# Editing a nanobody against a bacterial acyl carrier protein

Target, acyl carrier protein: MIFEKVREILAKELNIPADEITMDSNFSDDLGIDSLDLVQLVMELEEAFDITIDDAESIKTVKDAVNYVEAKTA

Starting binder, a nanobody (VHH): EVQLVESGGGLVQPGGSLRLSCAASGFTFDYAADSWVRQAPGKGLEWVSYIRIRTGRINYADSVKGRFTISRDNSKNTLYLQMNSLRAEDTASYYCARLALLGGGEDVWGQGTLVTVSS

Co-folded model of the target and the binder:
Amino acid sequence: MIFEKVREILAKELNIPADEITMDSNFSDDLGIDSLDLVQLVMELEEAFDITIDDAESIKTVKDAVNYVEAKTA
Amino acid sequence: EVQLVESGGGLVQPGGSLRLSCAASGFTFDYAADSWVRQAPGKGLEWVSYIRIRTGRINYADSVKGRFTISRDNSKNTLYLQMNSLRAEDTASYYCARLALLGGGEDVWGQGTLVTVSS
């Protein structure tokens, strides 16, 4: 559920097919986003899940983002 | 019709300090954050810091935490970046930007101000 919502946000924000995004996808290496794109993604996640993400640079992979959201919404 | 104009860049020795300013004119609606973004020569964009518009919450990239301070003077519609303990790797063009959320319009960028940290 959280992964699917994160994937949906990524696909729309990056304009790429959602089925190319997996838990193992690296934002920089696999999806080609820079640190600004990541910050904008983080802000989208904060709004979508009503959470605070204090350590955006620790988020390197889709799995990192999902884990962060899960920890903050548990 | 928002315009952002940066100033305050220049040449500084390692360990030195600079204060960047970003004057905004016009009004934007529906944006997420006031921010600083930098681009080192030959590199991609690197986010530096932001202030969230709705909450006022501030965040920094790990590379600048403890050395840089973002602030905003609402009476002057001006964003600031105080840069202390500067290092050679901080050399970059520094841009202020108003970052949009999805469906909130386009990001607005200034033209940048060059900061060079060199002995």
């Amino acid at each position: 559920m959280i992964f699917e919502k994160v994937r949906e946000i990524l696909a729309k924000e990056l304009n790429i097919p959602a089925d190319e995004i997996t838990m193992d996808s690296n934002f920089s290496d696999d999806l080609g986003i820079d640190s600004l794109d990541l910050v904008q993604l983080v802000m989208e996640l904060e709004e979508a899940f009503d959470i605070t993400i204090d350590d955006a640079e620790s988020i390197k992979t889709v799995k990192d983002a999902v884990n962060y959201v899960e920890a903050k919404t548990a | 019709e928002v315009q952002l104009v940066e100033s305050g860049g220049g040449l500084v020795q390692p360990g030195g300090s600079l204060r960047l300013s970003c004057a905004a004119s016009g009004f934007t609606f529906d944006y997420a954050a006031d921010s600083w973004v930098r681009q080192a020569p030959g590199k991609g964009l690197e986010w530096v810091s932001y202030i969230r518009i709705r909450t006022g919450r501030i965040n920094y990239a790990d590379s600048v935490k403890g050395r840089f301070t973002i602030s905003r003077d609402n009476s002057k519609n001006t964003l600031y970046l105080q840069m202390n303990s500067l290092r050679a790797e901080d050399t970059a063009s520094y841009y202020c930007a108003r970052l949009a959320l999805l469906g909130g319009g386009e990001d607005v960028w200034g033209q940048g101000t060059l900061v060079t940290v060199s002995s």

The site lay mainly on the target's helices, where hydrophobic L36, L38, V39, V42 and M43 sat near acidic E13, E44, E46 and E47. It extended across the loop from T52 to D55 and on to A56 and E57. In the starting binder, CDR2 arginines formed salt bridges with the target, and CDR3 leucines lay against M43 and its neighbours.

All structures and outcomes here were predicted by computation, and none was measured. Numbering is sequential along each chain, not an antibody scheme. Edits always refer to the binder, and each design was compared with the working design, the best up to that point.

## Design 1

Y50F+I58T+L99E underperformed the starting binder in silico. Y50 in CDR2 had rested on target V39, L99 in CDR3 had covered target L36 and M43, and I58 had made no stable contact. The variant could not be placed reliably, so the responsible edit was unclear.

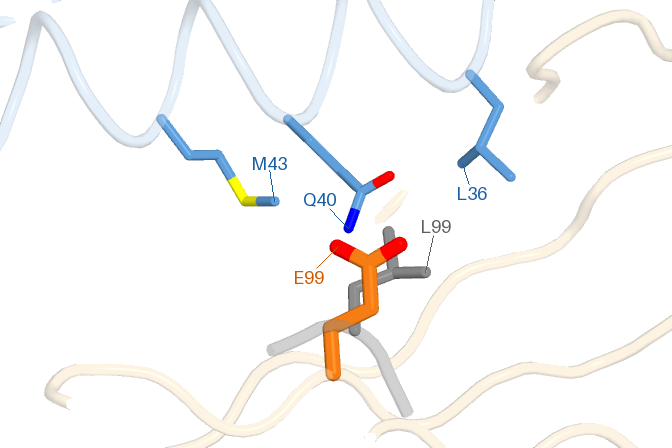
L99E overlaid on the earlier pose near target L36, Q40 and M43, with the old side chain gray, the new one orange and target residues blue. Each close-up shows one of several predicted models, with close polar atoms joined by dashes; some don't hold up in repeat predictions, and the text doesn't count them.

## Design 2

Y31H+R57T+L102F was level with the working design by the score. H31 in CDR1 gained a hydrogen bond to target E47, and F102 in CDR3 lay against target E44, E47 and A48. T57 in CDR2 lost the arginine's salt bridges to target E46 and D54. Gains and losses may have cancelled, and the edits were dropped.

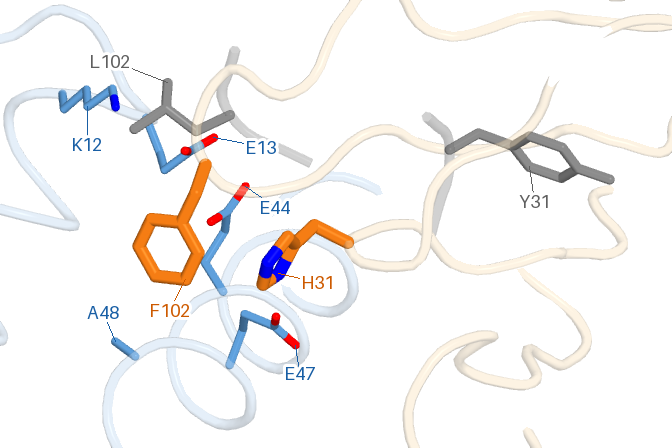
L102F and Y31H with target K12, E13, E44, E47 and A48.

## Design 3

R52I made no appreciable difference in silico and was not kept. This CDR2 position still touched target M43 but lost its salt bridges to E46 and E47. Those charge pairs appeared dispensable, although new framework contacts with target L36 may have compensated.

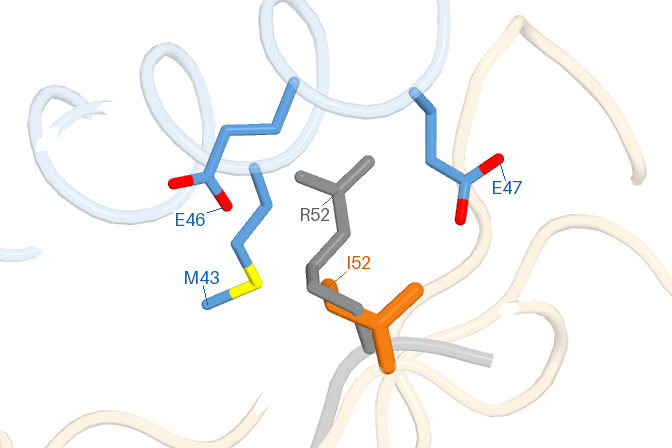
R52I in the new pose, with the old binder overlaid, beside target M43, E46 and E47.

## Design 4

R57S+L99E+A100P was superior by the score and became the working design. S57 gave up the salt bridges to target E46 and D54. In CDR3, E99 kept contact with target M43, while P100 only grazed Q40 and E44. Binder framework residues V37 and L45 now met target L36, which position 99 had left. Proline may have stiffened CDR3, but the contacts did not explain the gain, and no edit could be credited alone.

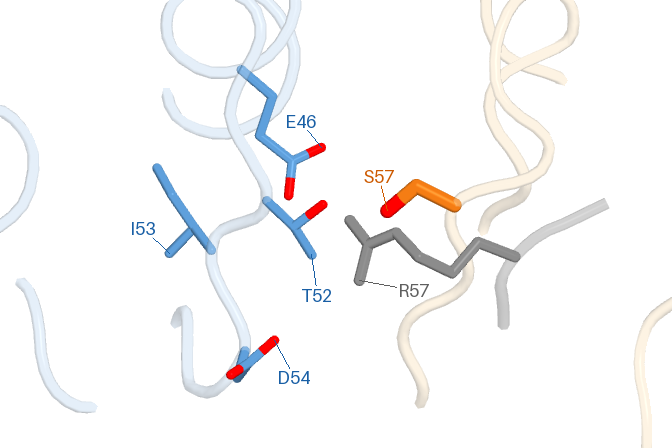
R57S with target E46, T52, I53 and D54.

## Design 5

S35M+Y50R+R52W was far inferior by the score, with no dependable pose. Binder Y50 had covered target V39 and M43 and hydrogen-bonded to E46, while R52 had paired with E46 and E47. Charge over the hydrophobic patch, or extra bulk at binder positions 35 and 52, could have disrupted the fit.

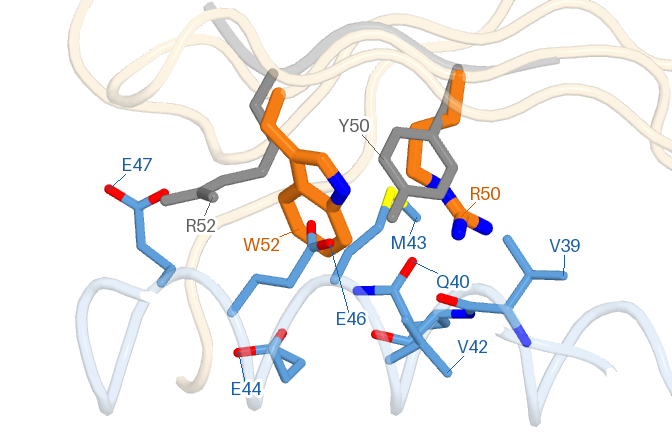
Y50R and R52W overlaid on the earlier pose near target V39, V42, M43, E46 and E47.

## Design 6

S57R+N59R+D107A underperformed badly in silico and yielded no trustworthy complex. N59 in CDR2 had hydrogen-bonded to the backbone of target I53, whereas binder S57 and D107 had only brushed the surface. Added positive charge was evidently not enough, even against an acidic target.

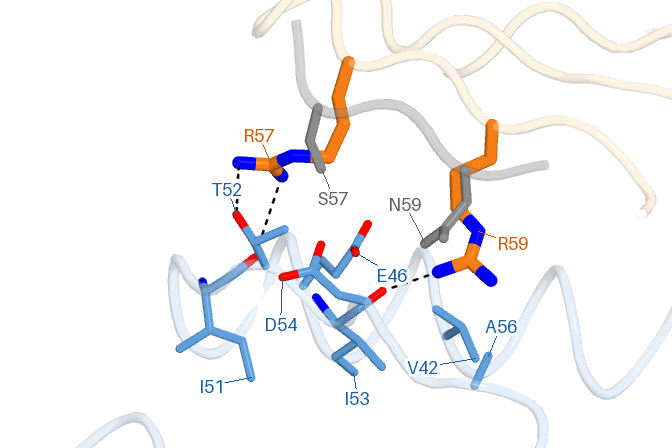
N59R and S57R with target E46, T52, I53 and D54.

## Design 7

Y50G alone was far inferior by the score, and the pose became uncertain. Glycine removed both the ring covering target V39 and M43 and the hydroxyl bonded to E46. It probably left a cavity in the middle of the interface.

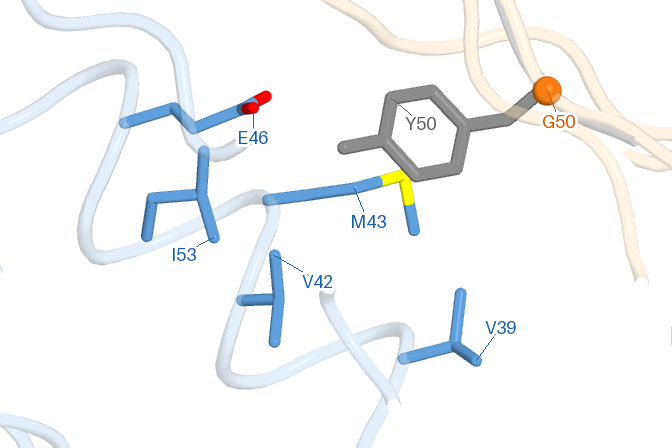
Y50G overlaid on the earlier pose near target V39, V42, M43 and E46.

## Design 8

With Y50V+R54H+L101Y, the binder underperformed by a wide margin in silico and had no reliable placement. R54 in CDR2 had formed salt bridges with target E47 and D50, and L101 in CDR3 had fitted against target M43, E44 and E47. Losing the ring at binder position 50 was again a plausible cause, though not an isolated one.

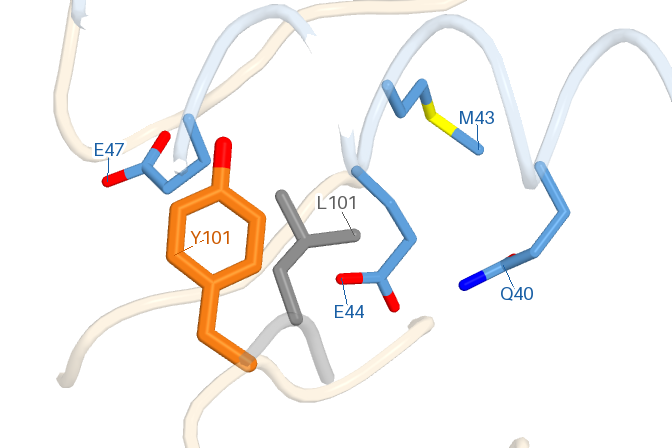
L101Y overlaid on the earlier pose near target Q40, M43, E44 and E47.

## Design 9

S35R was far inferior by the score and left the pose unresolved. The binder's small CDR1 serine had only skimmed target M43. Together with the methionine in design 5, this suggested little room for a long side chain there.

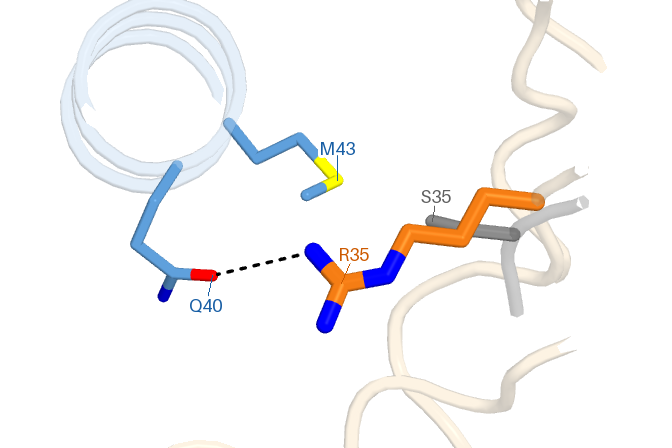
Binder S35R with target Q40 and M43.

## Design 10

Y50F+R52I+L102H outperformed the working design in silico and replaced it. The pose shifted, with F50 against target V39, V42 and A56, and I52 against V42, M43 and E46. Both lost their polar bonds to E46. H102 touched target E13 and hydrogen-bonded to E44, while binder framework W47 moved from target V39 to S35 and L38.

Hydrophobic side chains plausibly suited the V39, V42 and M43 patch, and histidine its acidic rim. R52I alone had been neutral and Y50F had appeared in an inferior design, so the benefit may have depended on the combination.

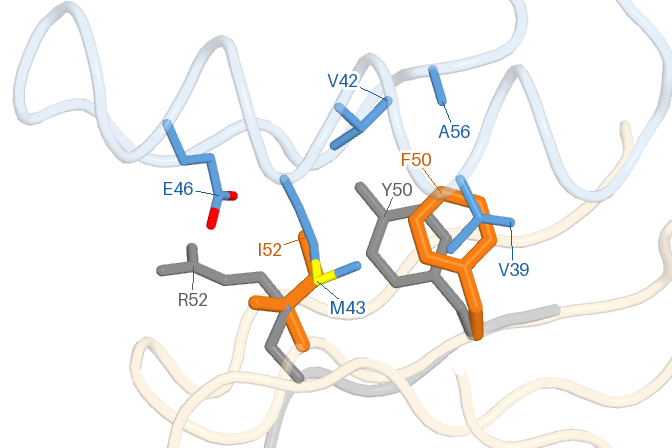
Y50F and R52I in the new pose, with the old binder overlaid, beside target V39, V42, M43, E46 and A56.

## Design 11

R54F+P100R+H102L proved far inferior by the score, and no credible pose emerged. The edits removed the groups that had bonded to target E47 and E44, and replaced the CDR3 proline with a long, flexible residue. Any of these changes could have contributed.

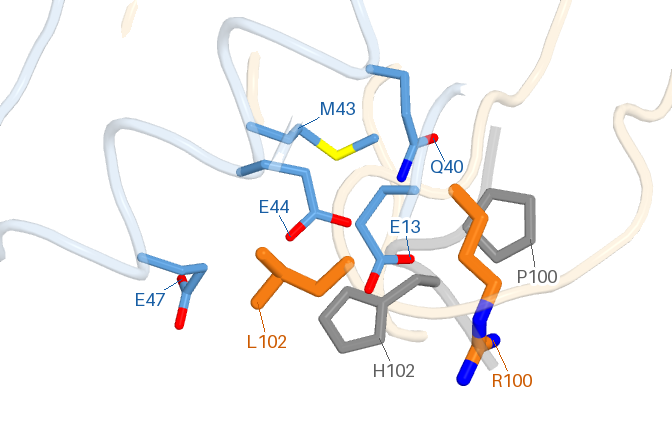
H102L and P100R overlaid on the earlier pose near target E13, Q40, M43, E44 and E47.

## Design 12

I58A+E99F+L101V underperformed heavily in silico. E99 had lain against target L36 and V39, but F99 only grazed V39 and M43 despite being more hydrophobic. The shorter V101 kept target M43 and lost E44 and E47, while A58 remained peripheral. Looser CDR3 packing was one possible cause.

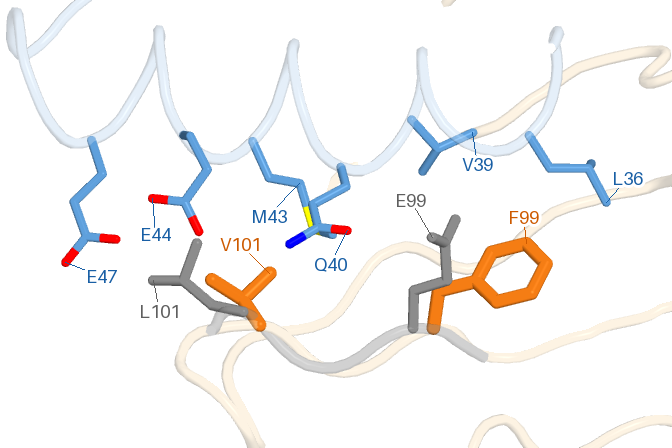
L101V and E99F with target L36, V39, Q40, M43, E44 and E47.

## Design 13

By the score, I58T alone was far inferior. I58 had scarcely reached target D54, and T58 had no stable contact, yet the pose shifted and binder W47 lost its hold on target S35 and L38. Isoleucine may have supported the shape of CDR2, an inference consistent with designs 1 and 12.

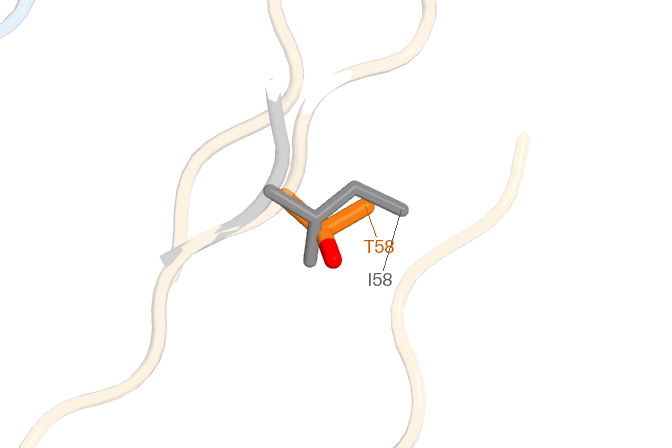
I58T in the new pose, with the old binder overlaid and no target residue close enough to draw.

## Design 14

A32M+F50M+S57I strongly underperformed in silico, without a convincing pose. Methionine replaced the ring on target V39, V42 and A56, and isoleucine could not make the hydrogen bond that S57 now formed with target E46. A32 in CDR1 had been only marginally in contact with target M43. The effects could not be separated.

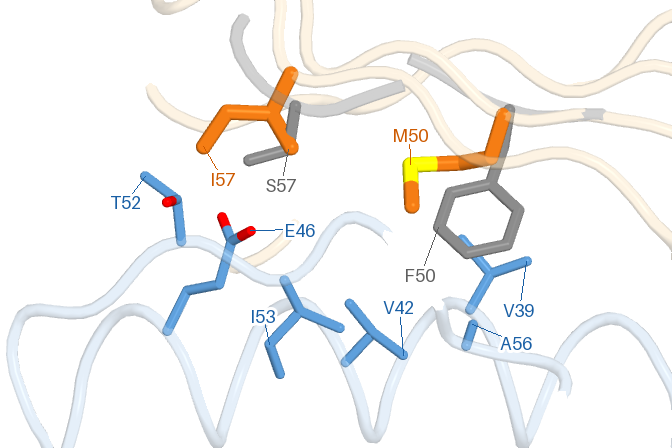
S57I and F50M overlaid on the earlier pose near target V39, V42, E46 and A56.

## Design 15

N59W was inferior by the score. Asparagine had hydrogen-bonded to the backbone of target I53, D55 and A56. Tryptophan lost those bonds, lay against target L38, A56 and E57, and appeared to displace binder W47. A small amide seemed to suit this exposed backbone better than a large ring.

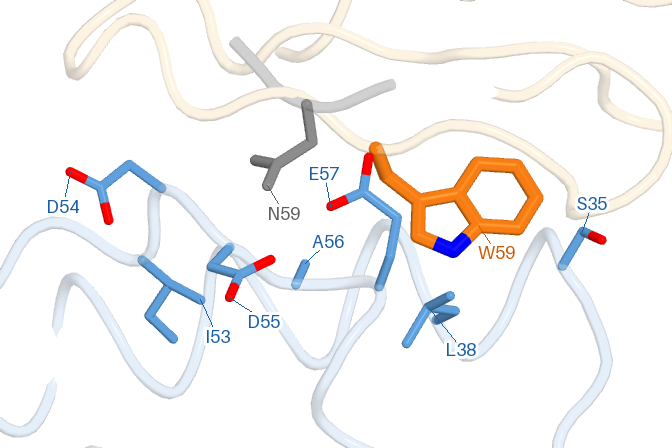
N59W with target L38, I53, D54, D55, A56 and E57.

## Design 16

In silico, I52F+S57T+N59I underperformed severely and could not be positioned with confidence. I59 had no side-chain group able to bond to the target backbone. F52 added bulk where isoleucine had fitted target V42, M43 and E46, and T57 added a methyl beside the hydroxyl. The result fitted a preference for N59 without isolating it.

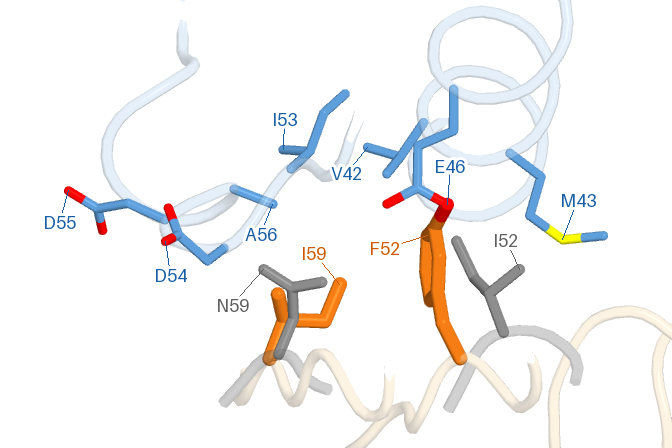
N59I and I52F with target V42, M43, E46, I53, D55 and A56.

## Design 17

G104S outperformed the working design in silico and was carried forward. This CDR3 glycine had made no stable contact, whereas serine hydrogen-bonded to the backbone of target E13. Binder P100 also gained a backbone hydrogen bond to target Q40. The small polar residue probably helped anchor the loop.

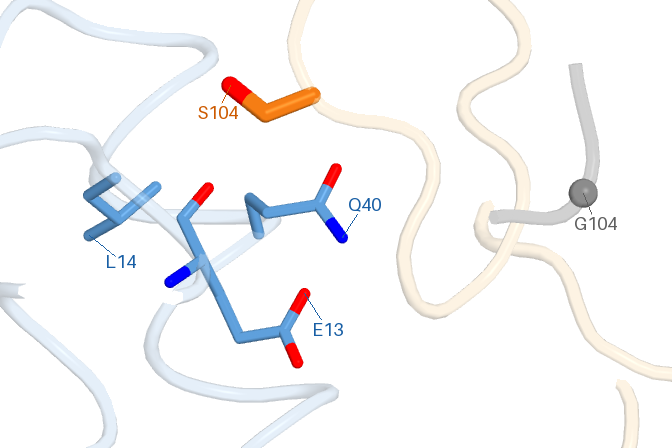
G104S in the new pose, with the old binder overlaid, beside target E13, L14 and Q40.

## Design 18

F50I was far inferior by the score, with no reliable complex. Isoleucine was still hydrophobic, but probably could not span target V39, V42 and A56 as the flat ring had. Every design lacking an aromatic residue here had fared much worse.

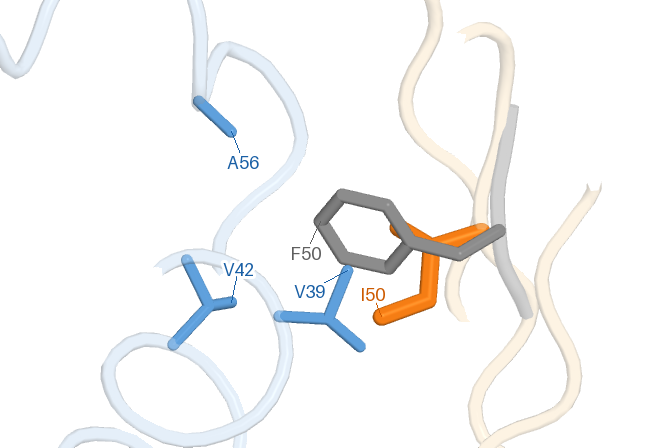
F50I overlaid on the earlier pose near target V39, V42 and A56.

## Design 19

A32Y tied with the working design in silico and was not kept. Like alanine, tyrosine only brushed target M43, so the larger side chain added no evident packing.

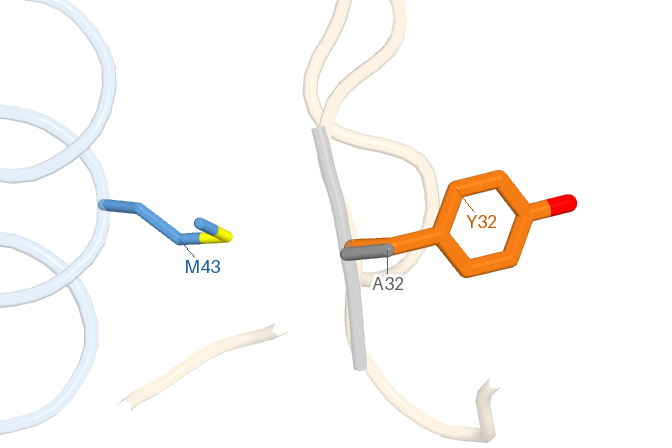
A32Y with target M43.

## What the predictions favor

The best overall was design 17, far superior to the start by the score and with a confidently predicted interface. It carried Y50F+R52I+R57S+L99E+A100P+L102H+G104S.

Final binder: EVQLVESGGGLVQPGGSLRLSCAASGFTFDYAADSWVRQAPGKGLEWVSFIIIRTGSINYADSVKGRFTISRDNSKNTLYLQMNSLRAEDTASYYCAREPLHGSGEDVWGQGTLVTVSS

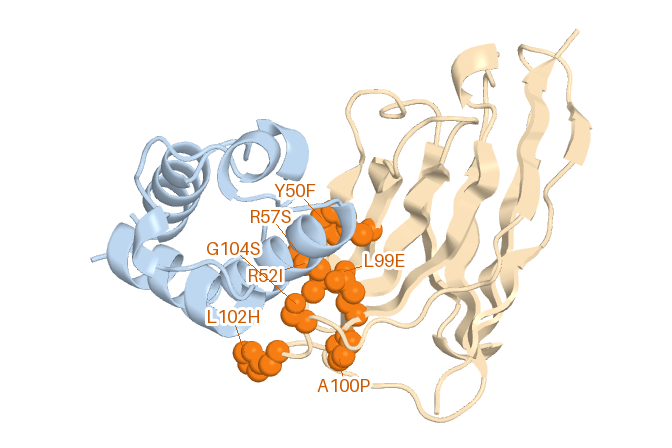
The final complex, with the target pale blue, the binder pale orange and side chains that differ from the start as orange spheres.

The predictions favored hydrophobic cover for target V39, V42 and M43, with an aromatic ring at binder position 50 and aliphatic I52 and L101 nearby. Binder framework W47 covered target S35 and L38, while binder E99 and W109 met target L36.

Around that core, they favored well-placed polar groups. Binder N59 bonded to the backbone of target I53, D55 and A56, and binder S104 to that of E13. Binder S57, R54 and H102 engaged target E46, E47 and E44 respectively, although none was tested alone.

The changes to avoid in the binder, according to these predictions, were losing the ring at 50, putting a long side chain at 35, replacing N59 with a bulky residue, and trimming I58 despite its minimal contact. For predicted binding to this acidic target, shape and hydrogen-bond placement appeared to matter more than extra positive charge.